# Editing an antibody against probable steroid-binding protein 3

The target is probable steroid-binding protein 3, from flowering plants, possibly just one domain of it: MEFTAEQLSQYNGTDESKPIYVAIKGRVFDVTTGKSFYGSGGDYSMFAGKDASRALGKMSKNEEDVSPSLEGLTEKEINTLNDWETKFEAKYPVVGRVVS

Our starting binder is an antibody Fv, numbered sequentially along each chain: VH: EVQLQESGPSLVKPSQTLSLTCSVTGDSSDLDILSWIRKFPGNKLEYMGYIDAFDHANYHPSLKSRISITRDTSKNQHYLQLSSVTTEDTATYYCANLENDYWGEGTLVTVSA VL: DIVLTQSPATLSVTPGDSVSLSCRASQSISIHLHWYQQKSHESPRLLIKYATTLQSGIPSRFSGSGSGTDFTLSINSVETEDFGMYFCQQSDKFPYTFGGGTKLEIK

Backbone model:
């Protein structure tokens, strides 16, 4: 299934009738089983409904880093992002891709 | 099927630093939050603080000047340090993954001269 | 800090009785109230999450209700294994806090 950034934003945990999605490297993960993290009031709720690639690579919760951009990331930060992506693959189903 | 186990000394003298280790075994979540909670004599529970997956720690304001929560991901261990202890820090200390309702067995730490 | 006031402090009952335990918050915490049971020499166990959600493996005689500031844990027909301490805990605003507990004991 394909999602624009605007469509993805609908799955941000504010509507309890919808699943919660997080995108990593353009892949959309269903993180609904992680609702206490990504849902309203959760410690990682800033990632819900968004592409968290840059934030995961930088290990950052700053809003400015919640984006798909990998520009300026070091090799170490890219490796960190890839490690996070692998961990998400092990725990959460992939339900689609982000498209422009 | 995560297991948590606290370890460290059961007796600490006033003014010393209490140091505890929480060992984590089994499958773990990538973005889990690890909490430290203590139970005082008289059954009062206090949420001391937590550390997130990005090594950002948050502490109860009353403890902020004397507490440190850290982790070593290569050993699957988390650490609690509480400096300048008094007899009022006597409690059973737990580490917990509250998201999944995993608690360690707890370890009683007595602060006594 | 958000103060959680539990009442009564002690509740003495006979197995088979139905009981309600109260937790009142000093300000609204929406539905971010959780109930734990702790028996002697054991770690806490989560019974109810988000005020009303019964956790897997918890008997259906346990139920939770409330929102905002007033919350209730109900035990329909208390069994002998239910005796112990009950704590409410809020996760709406850090520092997270626990109530003072209700001791459920045999009469």
């Amino acid at each position: 299934m394909e999602f624009t950034a605007e469509q993805l934003s609908q799955y941000n945990g504010t509507d309890e009738s919808k699943p919660i999605y997080v995108a990593i490297k353009g892949r959309v993960f269903d993180v609904t089983t992680g609702k206490s993290f990504y849902g309203s009031g959760g410690d990682y709720s800033m990632f819900a409904g968004k592409d968290a690639s840059r934030a995961l690579g930088k290990m950052s919760k700053n809003e400015e880093d919640v984006s798909p951009s990998l520009e300026g990331l070091t090799e170490k930060e890219i490796n960190t992002l890839n490690d996070w992506e692998t961990k998400f693959e092990a725990k959460y189903p992939v339900v689609g891709r982000v498209v422009s | 099927e995560v297991q948590l186990q606290e370890s460290g000394p059961s007796l600490v003298k006033p003014s010393q630093t209490l140091s505890l280790t929480c060992s984590v075994t089994g499958d773990s979540s990538d973005l889990d939050i690890l909490s430290w909670i203590r139970k005082f004599p008289g059954n009062k529970l206090e949420y001391m603080g937590y550390i997130d997956a990005f090594d950002h720690a948050n502490y109860h304001p009353s403890l902020k000047s004397r507490i440190s929560i850290t982790r070593d991901t290569s050993k699957n261990q988390h650490y609690l340090q509480l400096s300048s202890v008094t007899t009022e820090d006597t409690a059973t200390y737990y580490c917990a993954n509250l998201e999944n309702d995993y608690w360690g067995e707890g370890t009683l730490v007595t602060v006594s001269a | 800090d958000i103060v959680l006031t539990q009442s009564p402090a002690t509740l003495s009952v006979t197995p088979g009785d139905s009981v309600s335990l109260s937790c009142r918050a000093s300000q609204s915490i929406s539905i971010h109230l959780h109930w734990y049971q702790q028996k002697s020499h054991e770690s806490p166990r989560l019974l109810i999450k988000y005020a009303t959600t019964l956790q897997s493996g918890i008997p259906s005689r346990f139920s939770g209700s409330g929102s905002g500031t007033d919350f209730t844990l109900s035990i329909n027909s208390v069994e002998t294994e239910d005796f112990g301490m009950y704590f409410c805990q809020q996760s709406d605003k850090f520092p997270y806090t626990f109530g003072g507990g209700t001791k459920l004991e045999i009469k």

The site combines helices and loops. At the outset, the antibody's heavy chain covers an aromatic patch that includes the target's Phe37, Tyr44, Phe47 and Trp84, with Ser36, Asp43 and Lys61 offering polar contacts. Every structure and outcome here is computed, not measured.

## The heavy-chain loops and the aromatic patch

We begin with heavy-chain p.Leu31Phe and p.Phe54Asp, which should make binding much weaker. Leu31 originally nestles against the target's Tyr38, Tyr44, Trp84 and Phe88, and Phe54 against its Phe47, Met59, Ser60, Lys61 and Trp84. The variant cannot be placed reliably. Putting a charge into that largely greasy pocket is a plausible cause, though we have changed two things.

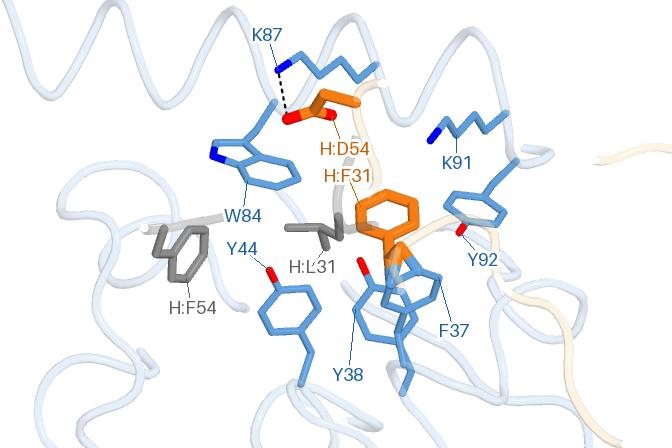
Heavy-chain p.Leu31Phe and p.Phe54Asp near target Tyr44 and Trp84, with old side chains gray, new ones orange and target residues blue. In every panel, a dashed line is a polar contact in that particular model; some don't hold up in repeat predictions, and the text doesn't count them.

In round two, the predicted grip with heavy-chain p.Asp30Tyr and p.Asp32Ile is far looser than before. Asp30 only brushes the target's Trp84, and Asp32 its Phe37 and Tyr44. The variant has no dependable pose, and such faint contacts don't explain why.

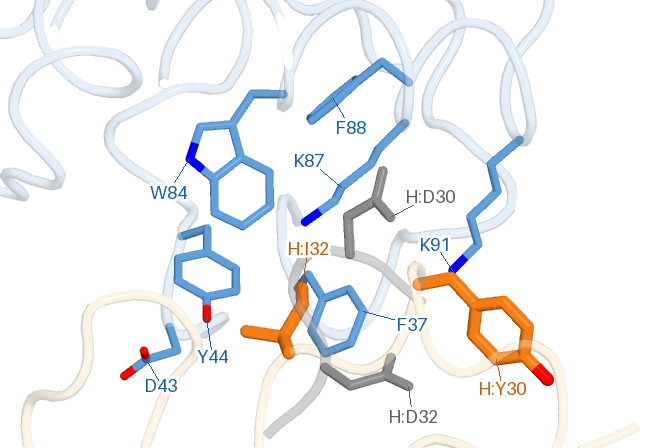
Heavy-chain p.Asp30Tyr and p.Asp32Ile, laid onto the earlier pose, near target Phe37, Tyr44 and Trp84.

Round three combines heavy-chain p.Ser29Asp and p.Ile33Trp with light-chain p.Lys49Asp, and estimated affinity is far below that of the running best. Asp29 gains a salt bridge to the target's Lys91, and Trp33 meets its Phe37 and Asp43, as isoleucine did. But Asp49 loses a glancing contact with target Ser36, and heavy-chain Leu31 leaves target Tyr38. A new salt bridge guarantees nothing.

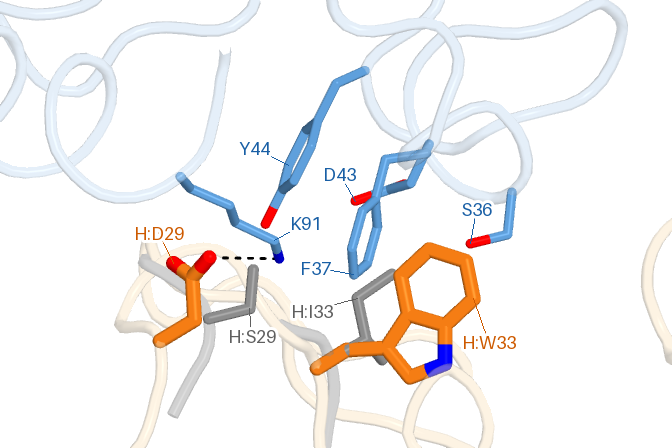
Heavy-chain p.Ile33Trp and p.Ser29Asp near target Phe37, Asp43 and Lys91.

If we make heavy-chain p.Ile33Tyr and p.Ala53Ile in round four, the binder is predicted to bind much less strongly. The original alanine sits against the target's Trp84, its backbone hydrogen-bonded to target Tyr44. Both replacements are bulkier, so crowding may be why no convincing pose emerges.

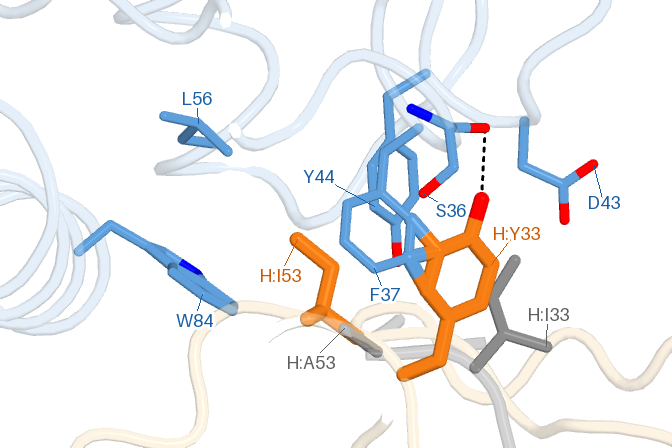
Heavy-chain p.Ala53Ile and p.Ile33Tyr near target Phe37, Tyr44 and Trp84.

Round five's heavy-chain p.Leu31Asp, p.Asp52Asn and p.Phe54Tyr should weaken binding greatly. The pose is again uncertain. We have made two hydrophobic contacts more polar and removed the charge that pairs Asp52 with the target's Lys61. Any of these could matter.

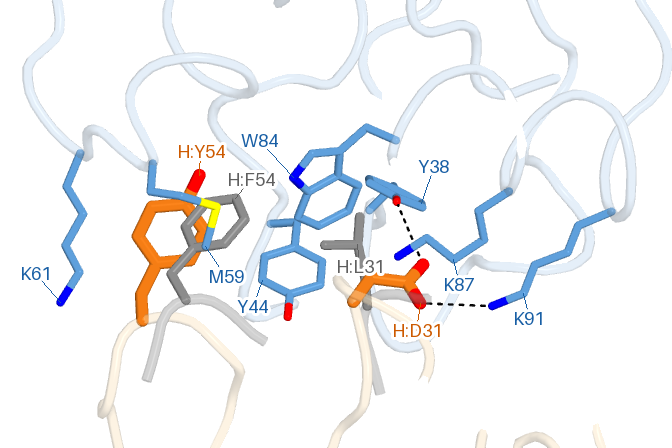
Heavy-chain p.Phe54Tyr and p.Leu31Asp near target Tyr44, Lys61 and Trp84.

With heavy-chain p.Asp30Asn and p.Phe54Met in round six, the modelled grip is much looser. Asn30 merely grazes the target's Lys91. Met54 keeps phenylalanine's partners and adds target Leu56, yet the pose shifts and heavy-chain Leu31 loses its backbone hydrogen bond to target Tyr44. Perhaps a flexible chain is a poor substitute for a flat ring. We still hold the starting design.

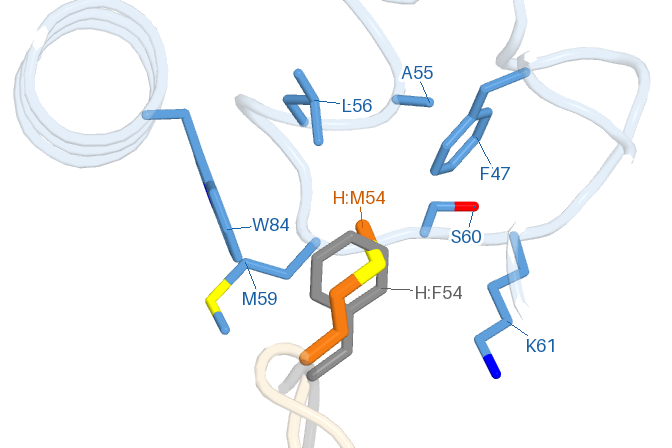
Heavy-chain p.Phe54Met among target Phe47, Leu56, Met59 and Trp84.

## Around the target's Trp84 and Phe37

For round seven, heavy-chain p.Asp32Glu with light-chain p.Phe94His, affinity is estimated to be higher than that of the running best. Glu32 lies against the target's Trp84 and forms a salt bridge with its Lys91. His94 meets target Ser36 and Phe37, where phenylalanine had no steady contact. The pose shifts, drawing heavy-chain Leu31 off target Tyr38 and Tyr44 while heavy-chain Phe54 picks up Tyr44. Either edit could be responsible, and we carry both forward.

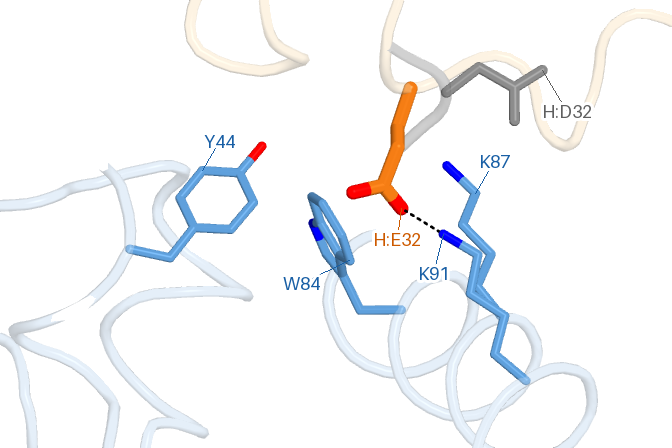
Heavy-chain p.Asp32Glu, with the old binder laid onto the new pose, near target Trp84 and Lys91.

Round eight applies heavy-chain p.Asp30Tyr and p.Glu32Asp, and the binder is expected to bind more strongly. Tyr30 just reaches the target's Lys87, while the restored Asp32 keeps both Trp84 and Lys91, so glutamate's extra length is evidently unnecessary in this pose. These small contact changes hardly explain the gain. Notice that Tyr30 also appeared in round two, alongside Ile32 and in a different background. This becomes the running best.

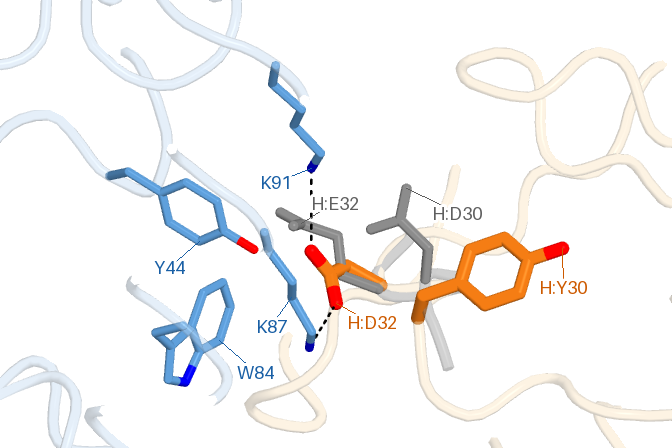
Heavy-chain p.Glu32Asp and p.Asp30Tyr near target Trp84, Lys87 and Lys91.

Adding heavy-chain p.Ile33Val and light-chain p.Asp92Gly in round nine should make binding much weaker. Valine still touches the target's Phe37, but glycine gives up aspartate's packing and salt bridge with target Lys35. The pose shifts, and heavy-chain His56 loses its hydrogen bond to target Lys61. Trimming both side chains may remove support for the earlier orientation.

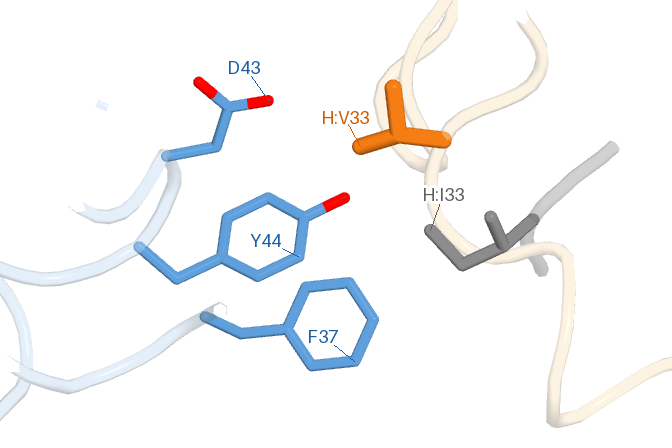
Heavy-chain p.Ile33Val near target Phe37, Asp43 and Tyr44.

## The polar rim and the CDR-H2 loop

Round ten brings heavy-chain p.Glu99Asp with light-chain p.His32Asn and p.Lys93Ser, and the predicted grip is about the same as before. Asp99 takes over the salt bridge to the target's Lys91 from heavy-chain Asp32. Asn32 largely loses histidine's contacts with target Thr33 and Lys35, while position 93 still skims target Ser36. Gains and losses may cancel, and we keep none of these edits.

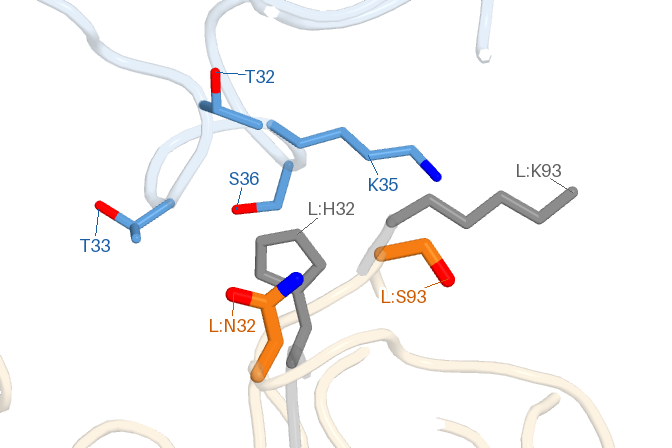
Light-chain p.His32Asn and p.Lys93Ser near target Thr33, Lys35 and Ser36.

In round eleven, heavy-chain p.Asn58Arg with light-chain p.Asp92Tyr has an estimated affinity below that of the running best. Arginine turns a faint contact with the target's Asp43 into a salt bridge and hydrogen-bonds to its Gly41 backbone. Tyrosine stays against target Lys35 but cannot pair charges with it. The trade may be unfavorable, though the contacts don't tell us which edit costs more.

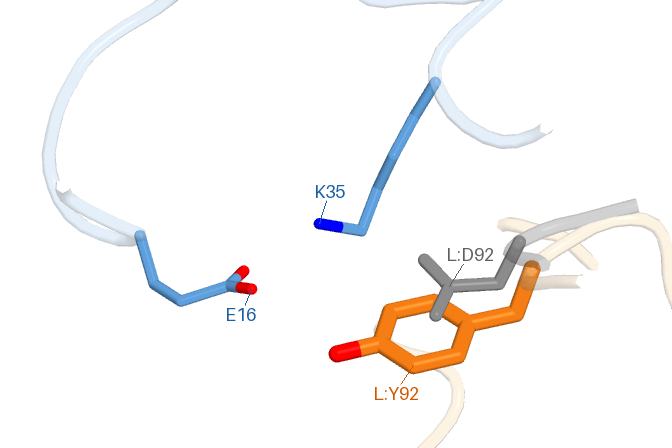
Light-chain p.Asp92Tyr near target Glu16 and Lys35.

Edited by heavy-chain p.Tyr50Val, p.Asp52Gly and p.Phe54Gln in round twelve, the binder is predicted to bind far less strongly. Gone are Tyr50's hydrogen bond to the target's Asp43, Asp52's salt bridge to its Lys61, and the ring in the pocket. The antibody adopts a different pose, with these positions near target Glu16, Ser17 and Gly39. The original trio probably anchors the loop.

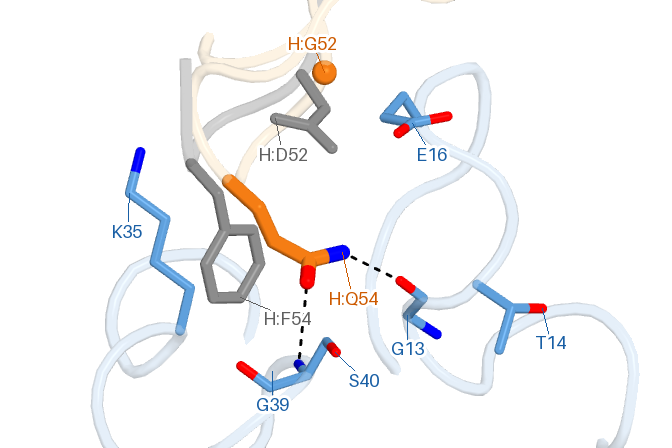
Heavy-chain p.Phe54Gln and p.Asp52Gly, with the old binder laid onto the new pose, near target Glu16, Lys35 and Gly39.

Round thirteen's heavy-chain p.Asn58Thr and light-chain p.Tyr50Ser should make binding weaker. Thr58 hydrogen-bonds to the target's Asp43, but Ser50 loses tyrosine's packing and backbone hydrogen bond at target Thr33. Light-chain His32 also leaves Thr33. Serine seems too short to hold this edge.

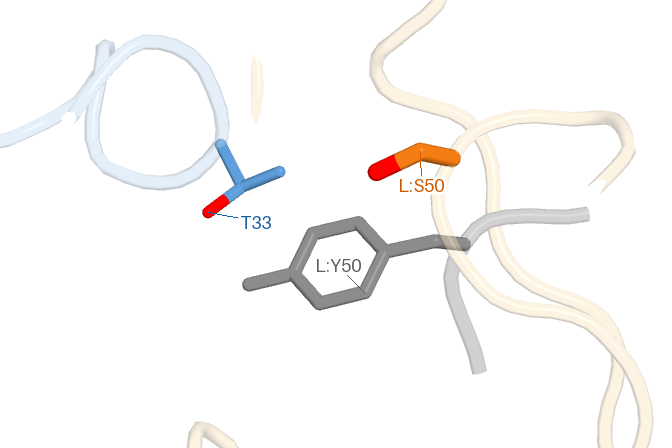
Light-chain p.Tyr50Ser beside target Thr33.

## The target's helices and the light chain's CDR-L3

With heavy-chain p.Asp32Trp and p.Ala53Leu in round fourteen, the computed grip is much looser. Leu53 keeps the target's Trp84 and adds its Met59, but Trp32 finds no stable partner, forfeiting aspartate's contacts with target Trp84 and Lys91. As in round two, a hydrophobic residue at 32 accompanies a large loss, which suggests an acid suits this lysine-bearing helix.

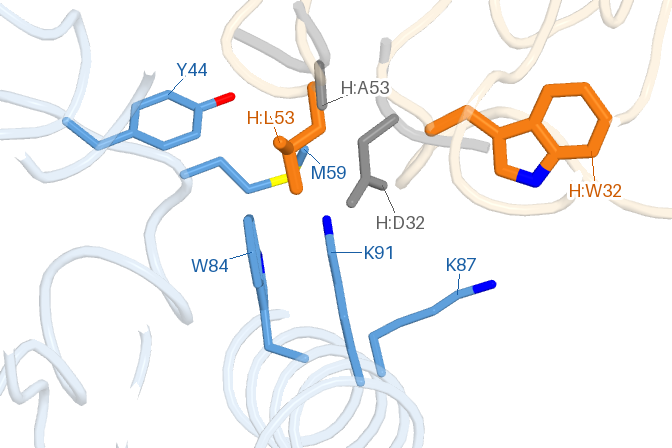
Heavy-chain p.Ala53Leu and p.Asp32Trp near target Met59, Trp84 and Lys91.

For round fifteen, heavy-chain p.Ser29Trp with light-chain p.Tyr96Glu, estimated affinity is lower than that of the running best. Trp29 makes no lasting contact. Glu96 loses tyrosine's hydrogen bond and close fit with the target's Ser36, and heavy-chain Asp32 lets go of target Trp84 and Lys91. The loosening at Ser36 likely contributes.

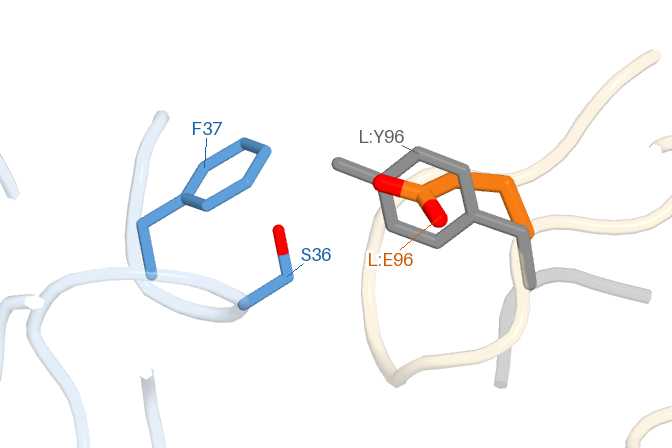
Light-chain p.Tyr96Glu near target Ser36 and Phe37.

Round sixteen combines heavy-chain p.Ala53Pro and p.Glu99Asp with light-chain p.Asp92Tyr, and the binder is expected to bind more strongly. Proline keeps alanine's contact with the target's Trp84 and may stiffen the loop. Asp99 pairs with target Lys91, freeing heavy-chain Asp32, which now bridges to target Lys87. Tyr92 gives up the salt bridge to target Lys35 but rests against it and hydrogen-bonds to target Glu16. Heavy-chain Tyr30 also gains a hydrogen bond to target Asp83. We have met Asp99 and Tyr92 before without a gain, so credit belongs to the combination. We keep all three.

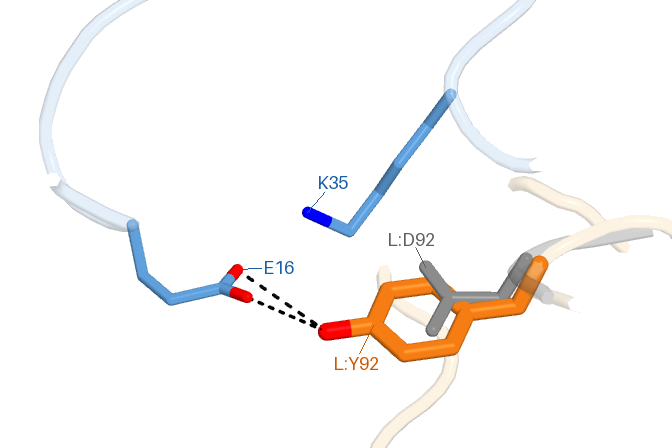
Light-chain p.Asp92Tyr near target Glu16 and Lys35.

## What the target wants

That design is our overall best, with a confidently modelled interface and far better predicted binding than the start. It carries heavy-chain Tyr30, Pro53 and Asp99, plus light-chain Tyr92 and His94: VH: EVQLQESGPSLVKPSQTLSLTCSVTGDSSYLDILSWIRKFPGNKLEYMGYIDPFDHANYHPSLKSRISITRDTSKNQHYLQLSSVTTEDTATYYCANLDNDYWGEGTLVTVSA VL: DIVLTQSPATLSVTPGDSVSLSCRASQSISIHLHWYQQKSHESPRLLIKYATTLQSGIPSRFSGSGSGTDFTLSINSVETEDFGMYFCQQSYKHPYTFGGGTKLEIK

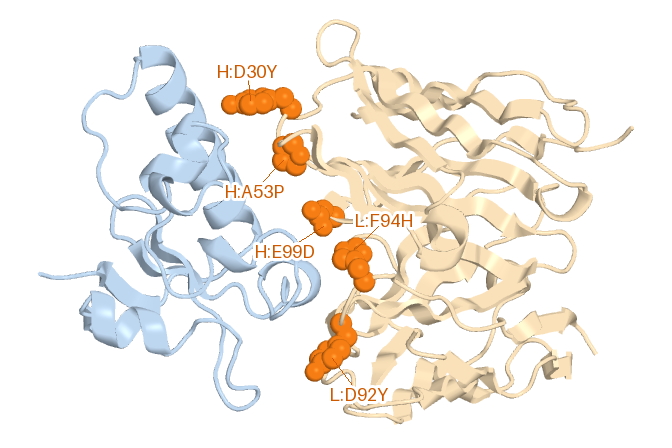
The final complex, target pale blue and binder pale orange, with side chains that differ from the start as orange spheres.

Because edits always came in groups, preferences at single positions are inferences. At the center, the predictions favor heavy-chain Phe54 in the pocket formed by the target's Tyr44, Phe47, Met59 and Trp84. Around it they favor heavy-chain Leu31 and a compact residue at 53 against target Trp84, with Ile33 against target Phe37.

At the edges, they favor acids at heavy-chain 32, 52 and 99, facing the target's Lys87, Lys61 and Lys91 respectively. They also favor tyrosines that both pack and hydrogen-bond: heavy-chain 30 and 50 reach target Asp83 and Asp43, while light-chain 50, 92 and 96 reach target Thr33, Glu16 and Ser36. Light-chain His94 adds contact at Ser36.

The predictions argue against replacing heavy-chain Phe54, putting hydrophobic residues at heavy-chain 32, resizing heavy-chain Ile33, placing long or branched side chains at heavy-chain 53, or stripping away the rim's tyrosines. They favor a new contact most when the existing anchors stay in place.